The binder covers a mostly helical surface on its target, a eukaryotic hemerythrin-like domain-containing protein. Nonpolar methionine, isoleucine and phenylalanine side chains lie there among histidines and glutamates, and the target's C-terminal residue joins the patch. The binder is a nanobody (VHH). Every complex described here is a model, and every outcome is a prediction drawn from those models, with nothing measured.

Target sequence: MSTSPDTATTATTTSAPPCPEQEKSKTTPTSDDDKSGEDKAASLPPLSAAEFRQYNAMADHMDMFHNHFRSTWNLLWSACESGKRPAGMSLRAFINQGLQFVHHLEMHHGIEEAHIFPVLARRMPEFKAGKGNGAAELLRQHRQIHKGMDGLEEYLKDVQAGREEFNLARLRERMESWSDVLWTHLDQEVKTLGAENMRKYWTLEEMKRMPM

Starting nanobody: QVQLQESGGGLVQAGGSLRLSCAASGRIDENYIMGWYRQAPGKEREFVATIISEEFTYYADSVKGRFTISRDNAKNTVYLQMNSLKPEDTAVYYCAADKISWSLMDPRTGDFEYWGQGTQVTVSS

Co-folded model of the target and the binder:
Amino acid sequence: MSTSPDTATTATTTSAPPCPEQEKSKTTPTSDDDKSGEDKAASLPPLSAAEFRQYNAMADHMDMFHNHFRSTWNLLWSACESGKRPAGMSLRAFINQGLQFVHHLEMHHGIEEAHIFPVLARRMPEFKAGKGNGAAELLRQHRQIHKGMDGLEEYLKDVQAGREEFNLARLRERMESWSDVLWTHLDQEVKTLGAENMRKYWTLEEMKRMPM
Amino acid sequence: QVQLQESGGGLVQAGGSLRLSCAASGRIDENYIMGWYRQAPGKEREFVATIISEEFTYYADSVKGRFTISRDNAKNTVYLQMNSLKPEDTAVYYCAADKISWSLMDPRTGDFEYWGQGTQVTVSS
Repeated sequence: MSTSPDTATTATTTSAPPCPEQEKSKTTPTSDDDKSGEDKAASLPPLSAAEFRQYNAMADHMDMFHNHFRSTWNLLWSACESGKRPAGMSLRAFINQGLQFVHHLEMHHGIEEAHIFPVLARRMPEFKAGKGNGAAELLRQHRQIHKGMDGLEEYLKDVQAGREEFNLARLRERMESWSDVLWTHLDQEVKTLGAENMRKYWTLEEMKRMPM
Repeated sequence: QVQLQESGGGLVQAGGSLRLSCAASGRIDENYIMGWYRQAPGKEREFVATIISEEFTYYADSVKGRFTISRDNAKNTVYLQMNSLKPEDTAVYYCAADKISWSLMDPRTGDFEYWGQGTQVTVSS
């Protein structure tokens, strides 16, 4: 006799906070319900599998790098939660992992802002530069992440040089302050580059010419 | 293919300044990241500075505030302005270039495709 128990196990998502939905940044309360914006994807013909892959190429590429950042963040964060570095990892190696994370993320954002986002900004408001409230949300998130990276890097370098004691509570403090914006950004940027959004602005031929 | 040639090295007193130039004999445009590295005798080559664009530059801690990297794409040239020089800055300085990609590149490791021949900088005390 066999009874398959329904597995009611709650799946714990490992992702950071969900992407903000159409949470307004309340632009103007001109009660304009832009229904056409909500229905645009529903009214467009479906992409073929080949067309989807081509339109989704930047999102797929970006997500590969973002998964790498998530993995390294989680390595550092799990040590903060457990109170112990990973088994078999020296303090020197652990600090180097954190420094490498910061340096790679800094270069990743630098390439995006110098080389990739200016191309996209020609048509996509999601990538327009500005100051304060005029900057696109993704660029404001980069600024906040940069501040967090600087703080984390400063601490790790001070420990490496012997100017400060290593302490997981202090590491946690230097990570926690920007965890939410980082995780939101890693998801939101990929979603913004998704095929259904990119098709609104670019042809397939133009997608072939995108900086990758 | 890109060929790089450094110039501007020489002998200078501590506290002095030098400006290095690196001329490229191939097309170098906004799709290339450029850098400077140095190697003192008996030591490993080390990162000095990297430039993606005028807004995105990166420096080794030992030179930050003293050295400035810049580029002029119209002249196919990258520069390193070195101020407040110290004897510890004595080295052969190399220019480097690579095509920009979405790699997990760390500018501090210097894994570039194209390298110049180097120019000697000697800082006397």

Residues are numbered sequentially along each chain, with no antibody scheme. At the start, the binder's CDR2 lies along the target helix from Glu106 to Ala114, while CDR3 meets that helix and also reaches the region around target Met62 and Phe65. Each trial makes one edit to the template, the best design so far, and is compared with it.

Q: Binder Ser53, in CDR2, only grazes target Ala114. How does S53D fare?

A: It scores far below the template, and the variant cannot be placed on the target with confidence. Aspartate brings a charge that alanine cannot pair with, though the added size alone may be the trouble.

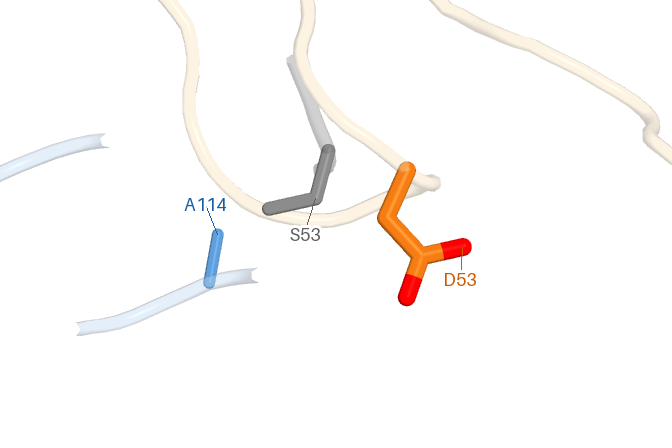
S53D is shown beside target Ala114, with the old side chain in gray, the new one in orange and the target in blue. Dashes in these pictures mark polar contacts in a single prediction; the discussion ignores those that don't recur across predictions.

Q: In CDR3, binder Asp106 rests against target His104. What follows from D106H?

A: A large predicted loss follows, with no reliable binding geometry. A small acidic group may suit the neighboring target histidine better than a second imidazole ring does.

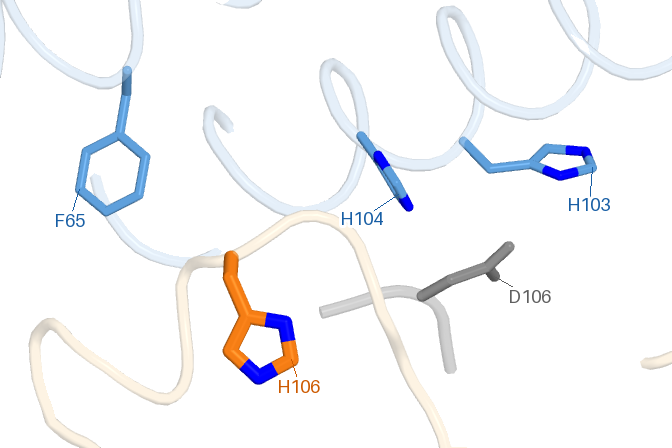
D106H is laid onto the earlier design's pose, near target Phe65, His103 and His104.

Q: Binder Trp102, in CDR3, contacts target Met58, His61, Met62, Phe65, Ile116 and Met212. What does W102S do?

A: It is computed to be unfavorable. Serine holds no lasting contact, and the binder shifts: its Ile33 moves from target Met107 to Ile111, and its Ile52 gains a backbone hydrogen bond to target His115. Binder Phe56 and Arg108 come away from target Glu113 and His103, respectively. Serine is probably too small and polar to fill this largely hydrophobic pocket.

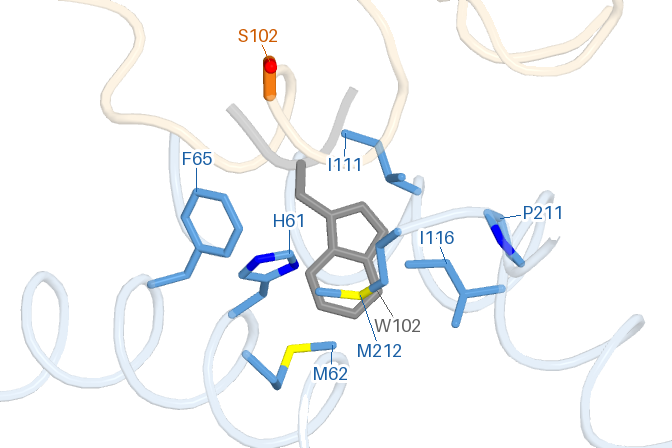
W102S appears among target His61, Met62, Phe65, Ile111, Ile116 and Met212.

Q: Binder Ile52, in CDR2, sits against target Met107, Gly110, Ile111 and Ala114. How does I52Y compare?

A: The calculation strongly disfavors it and finds no dependable pose. Glycine and alanine let the binder approach this helix closely, which may leave too little room for a long, rigid ring.

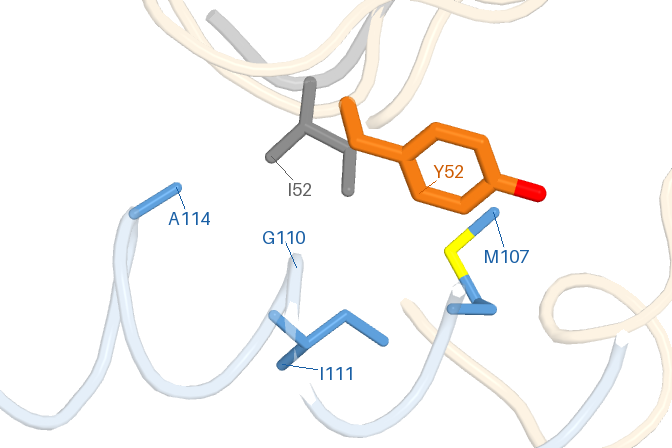
I52Y is overlaid on the earlier design's pose, with target Met107, Gly110, Ile111 and Ala114.

Q: D106S puts serine in place of the binder aspartate that contacts target His104. What is the result?

A: The variant scores far below the template, and its placement is uncertain. Since both a larger and a smaller replacement lose, the carboxylate itself may matter, either beside the histidine or in shaping CDR3.

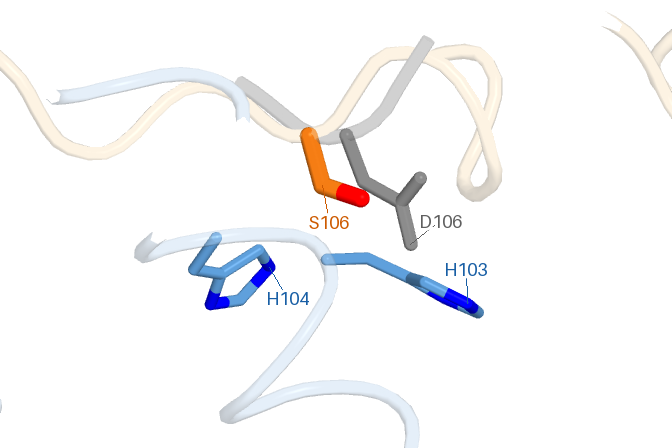
D106S is shown with target His103 and His104.

Q: Binder Ser53 has only a marginal contact with target Ala114. What happens with the nonpolar edit S53L?

A: This is a large predicted loss, leaving no trustworthy model of the complex. Leucine and aspartate differ in polarity but are both bigger than serine, which suggests limited space or a role for serine in the CDR2 turn.

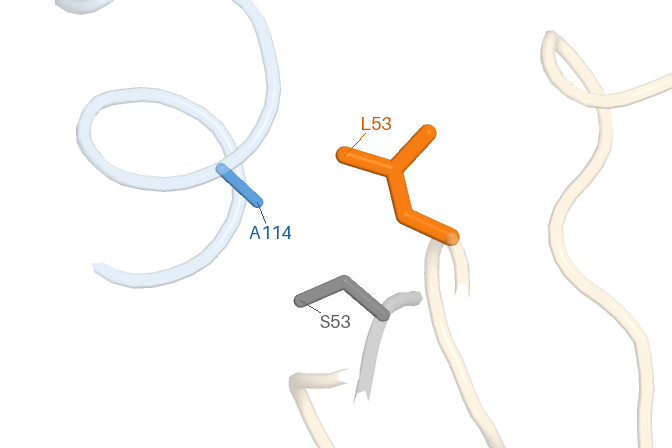
S53L is laid onto the earlier design's pose beside target Ala114.

Q: W102Y exchanges one aromatic residue for another where binder Trp102 meets target Met62, Phe65, Ile116 and their neighbors. How does it score?

A: It scores far below the template, with no convincing pose. An aromatic ring alone seems insufficient, and tyrosine may push its hydroxyl among nonpolar groups that cannot repay the loss of water.

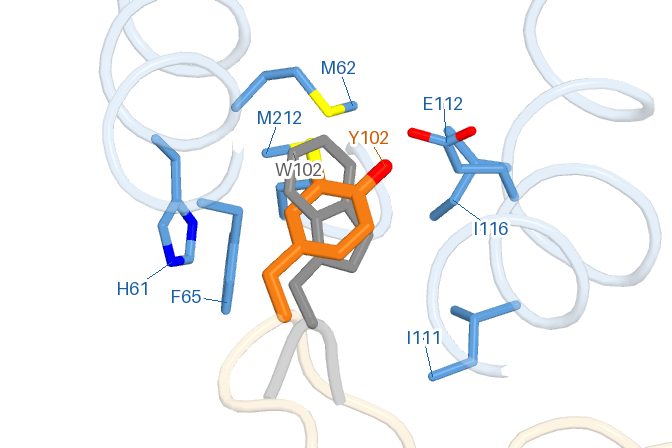
W102Y is drawn with target His61, Met62, Phe65, Ile111, Glu112, Ile116 and Met212.

Q: Binder Ser101, in CDR3, lightly brushes target Ile111. What is the effect of S101P?

A: The edit is disfavored by the calculation. Proline makes no persistent target contact. Binder Ile52 gains a backbone hydrogen bond to target His115 but leaves target Gly110, while binder Ile33 and Trp102 lose target Met107 and Met58, respectively. Proline's restricted backbone may reshape CDR3 enough to disturb packing in the other loops too.

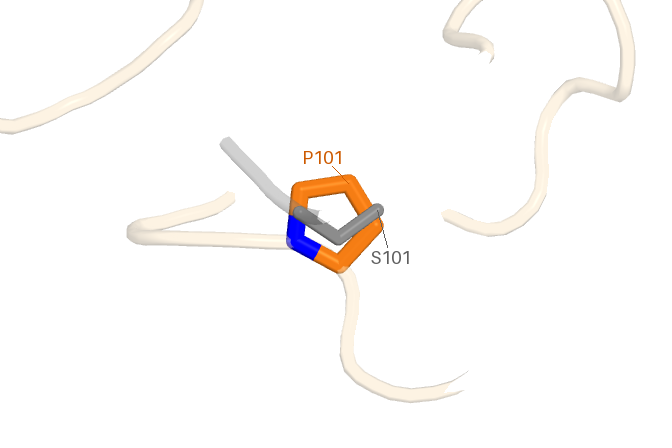
S101P is shown with no target residue near enough to be drawn.

Q: Binder Tyr58, in CDR2, lies against target Glu106 and Met107. What comes of Y58N?

A: It is computed to be highly unfavorable, and no pose emerges with confidence. Asparagine can still form hydrogen bonds, but it probably cannot replace the broad ring that covers the methionine and the glutamate.

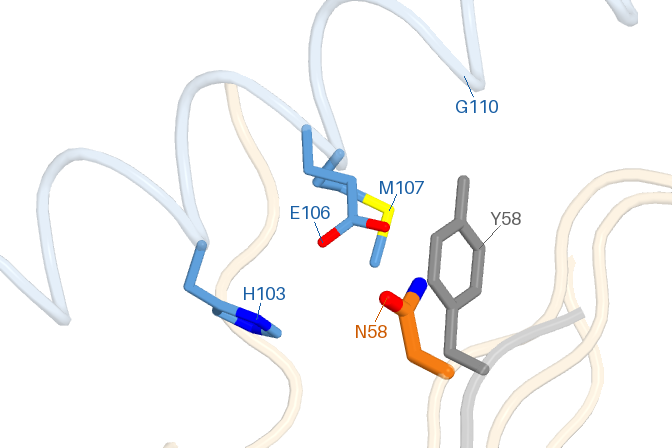
Y58N appears with target His103, Glu106, Met107 and Gly110.

Q: In CDR1, binder Asn31 just reaches target His115. How does N31Q, which adds one methylene, turn out?

A: It brings a predicted loss. Glutamine still only skims target His115, and binder Asp106 gains a hydrogen bond to target His104. These contacts do not explain the result.

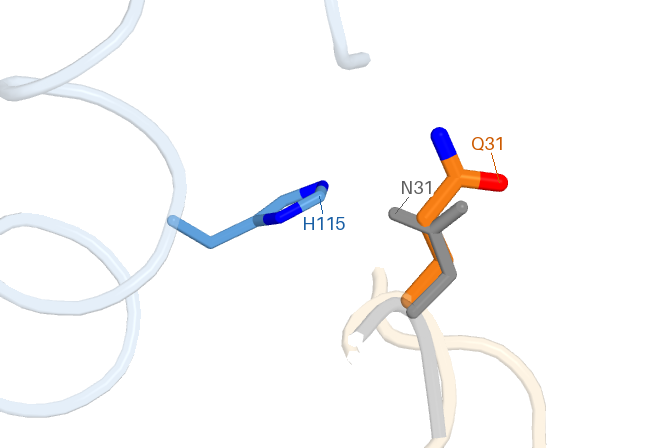
N31Q is shown next to target His115.

Q: Binder Trp102 spans the target surface from Met58 and His61 across Met62 and Phe65 to Ile116 and Met212. What does the aliphatic edit W102L do?

A: It scores above the template and is carried forward. Leu102 keeps target Met62, Phe65, Ile116 and Met212, gives up Met58 and His61, and adds His108 and Ile111. A branched nonpolar side chain probably fits between the target helices better than the flat rings of tryptophan or tyrosine, while supplying bulk that serine lacks.

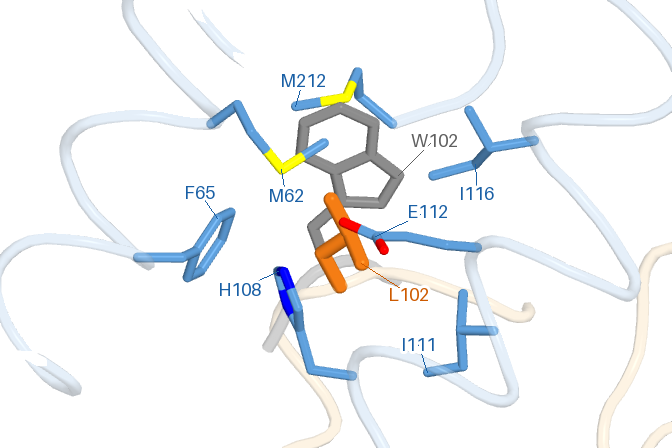
W102L is drawn among target Met62, Phe65, His108, Ile111, Ile116 and Met212.

Q: In the template carrying W102L, binder Ser101 forms a hydrogen bond to the backbone of target Met212. How does S101F fare?

A: The calculation strongly disfavors it. Phenylalanine contacts target His61, Phe65, Ile116 and Met212, but the hydrogen bond is gone and the binder adopts a different pose. The ring may compete for the pocket that binder Leu102 occupies in the template, so new contacts need not mean a better interface.

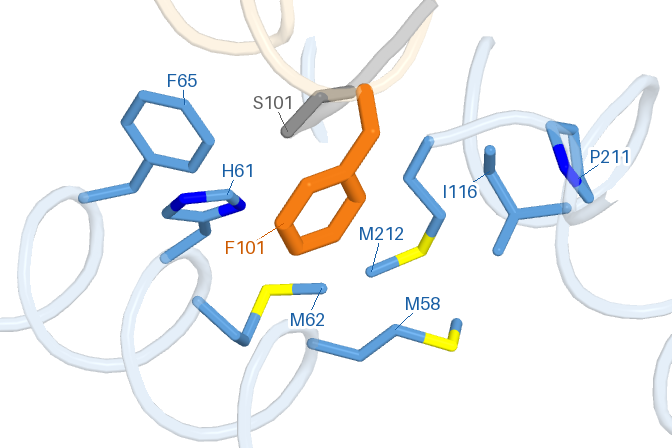
S101F is shown with the old binder laid onto the new pose, near target His61, Phe65, Ile116 and Met212.

Q: Binder Ile52 now touches target Met107, Gly110 and Ile111. What happens when I52V removes one carbon?

A: The predicted loss is large, and the binder has no well-defined placement. Together with I52Y on the earlier template, this suggests a narrow tolerance for size and shape, with valine too short and tyrosine too bulky.

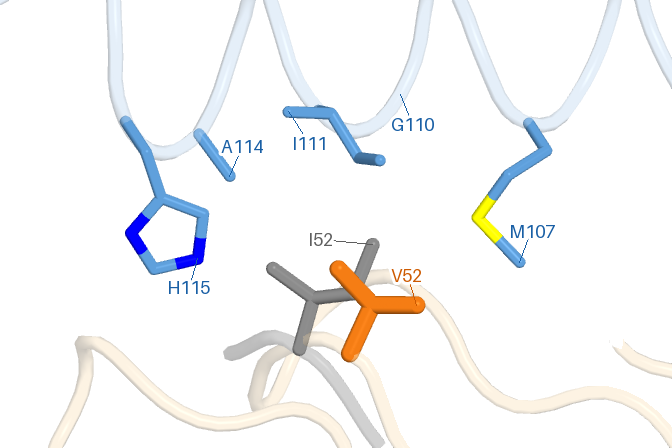
I52V appears with target Met107, Gly110, Ile111, Ala114 and His115.

Q: Binder Ile100, in CDR3, leans on target Ile111 and His115. How does the swap to its isomer, I100L, compare?

A: It scores far below the template. Leucine touches the same target residues, so the contacts offer no explanation. Isoleucine's branch close to the backbone may help hold the loop in shape.

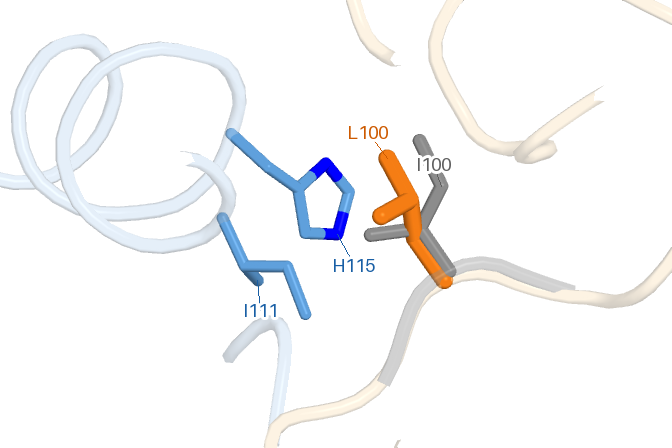
I100L is shown against target Ile111 and His115.

Q: S101I replaces the binder serine that hydrogen bonds to the backbone of target Met212. What is the outcome?

A: It is computed to be very unfavorable, without a credible pose. Isoleucine has no hydroxyl to offer and may crowd the loop. Proline, phenylalanine and isoleucine all lose here, consistent with a preference for a small polar residue.

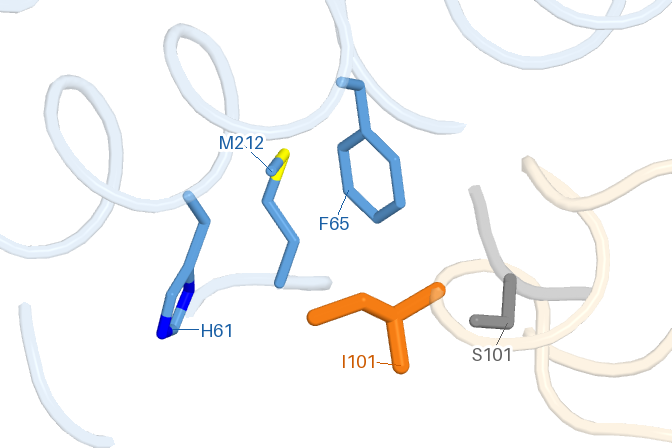
S101I is drawn with target His61, Phe65 and Met212.

Q: Binder Met105, in CDR3, nestles against target Phe69 and His104. What does M105W bring?

A: It brings a large predicted loss. The binder shifts, and tryptophan loses target Phe69 and makes only glancing contact with His104. A rigid indole probably cannot follow the surface as flexible methionine does.

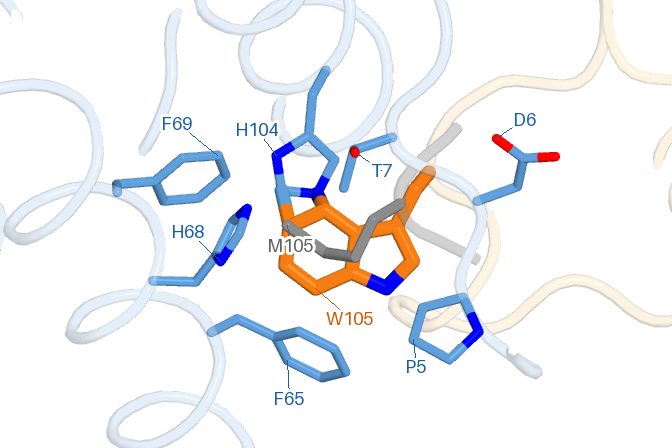
M105W is shown with target residues including Phe65, His68, Phe69 and His104.

Q: Binder Phe56, in CDR2, lies over target Gly110, Glu113 and Ala114. What is the effect of F56Y?

A: The edit is favored by the calculation and joins the template. Tyrosine keeps the ring's contacts and adds a hydrogen bond to target Glu113. The gain likely comes from placing a hydroxyl beside an available acceptor while preserving the ring's fit.

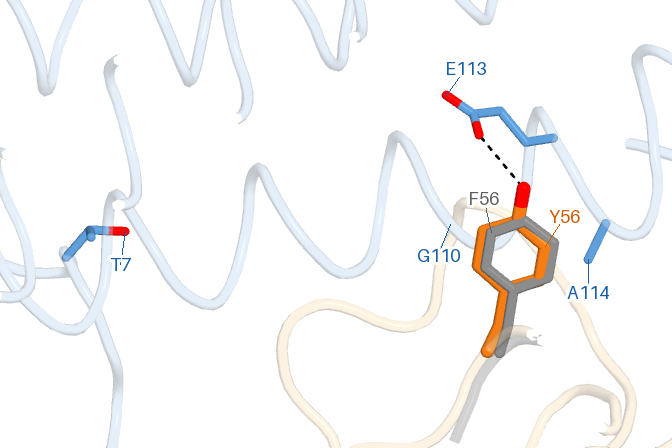
F56Y appears with target Thr7, Gly110, Glu113 and Ala114.

The best design carries W102L and F56Y. It scores far above the starting nanobody, and its interface is predicted with confidence.

Final nanobody: QVQLQESGGGLVQAGGSLRLSCAASGRIDENYIMGWYRQAPGKEREFVATIISEEYTYYADSVKGRFTISRDNAKNTVYLQMNSLKPEDTAVYYCAADKISLSLMDPRTGDFEYWGQGTQVTVSS

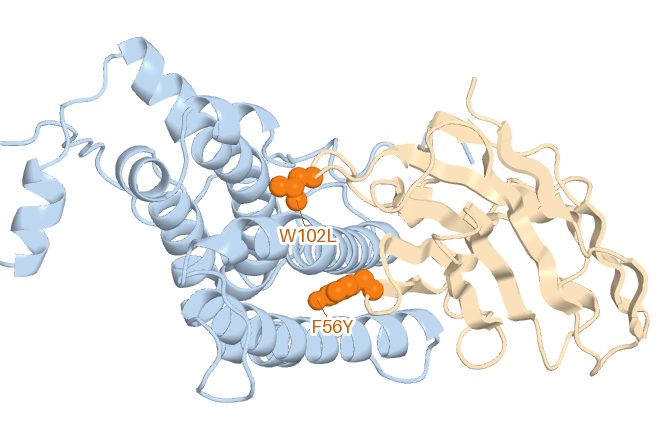
The final complex shows the target in pale blue and the binder in pale orange, with the side chains changed by W102L and F56Y as orange spheres.

The predictions favor a binder that matches this target's nonpolar surface closely in shape. In CDR3, they prefer leucine at 102 for the pocket formed by target Met62, Phe65, His108, Ile111, Ile116 and Met212. They also prefer isoleucine at 100 against target Ile111 and His115, and flexible methionine at 105 beside target His104. In CDR2, they favor isoleucine at 52 against target Ile111, tyrosine at 58 over target Glu106 and Met107, and tyrosine at 56, which lies on the helix and hydrogen bonds to target Glu113.

Around this core, the final model places binder Ile33 and Pro107 on target Met107 and binder Arg108 on target His103, with a salt bridge from binder Asp61 to target Lys157. No trial tests those positions. The calculation favors keeping binder Asn31, Ser53, Ser101 and Asp106 over the replacements tried, even though they contribute little direct contact in the final model.

The changes to avoid, by these predictions, are extra bulk at binder positions 52, 53, 101 and 105, serine or tyrosine at 102, and loss of the ring at 58 or the acid at 106. Even edits as conservative as I52V and I100L are strongly disfavored, so a side chain's exact shape appears to matter here as much as its chemical class.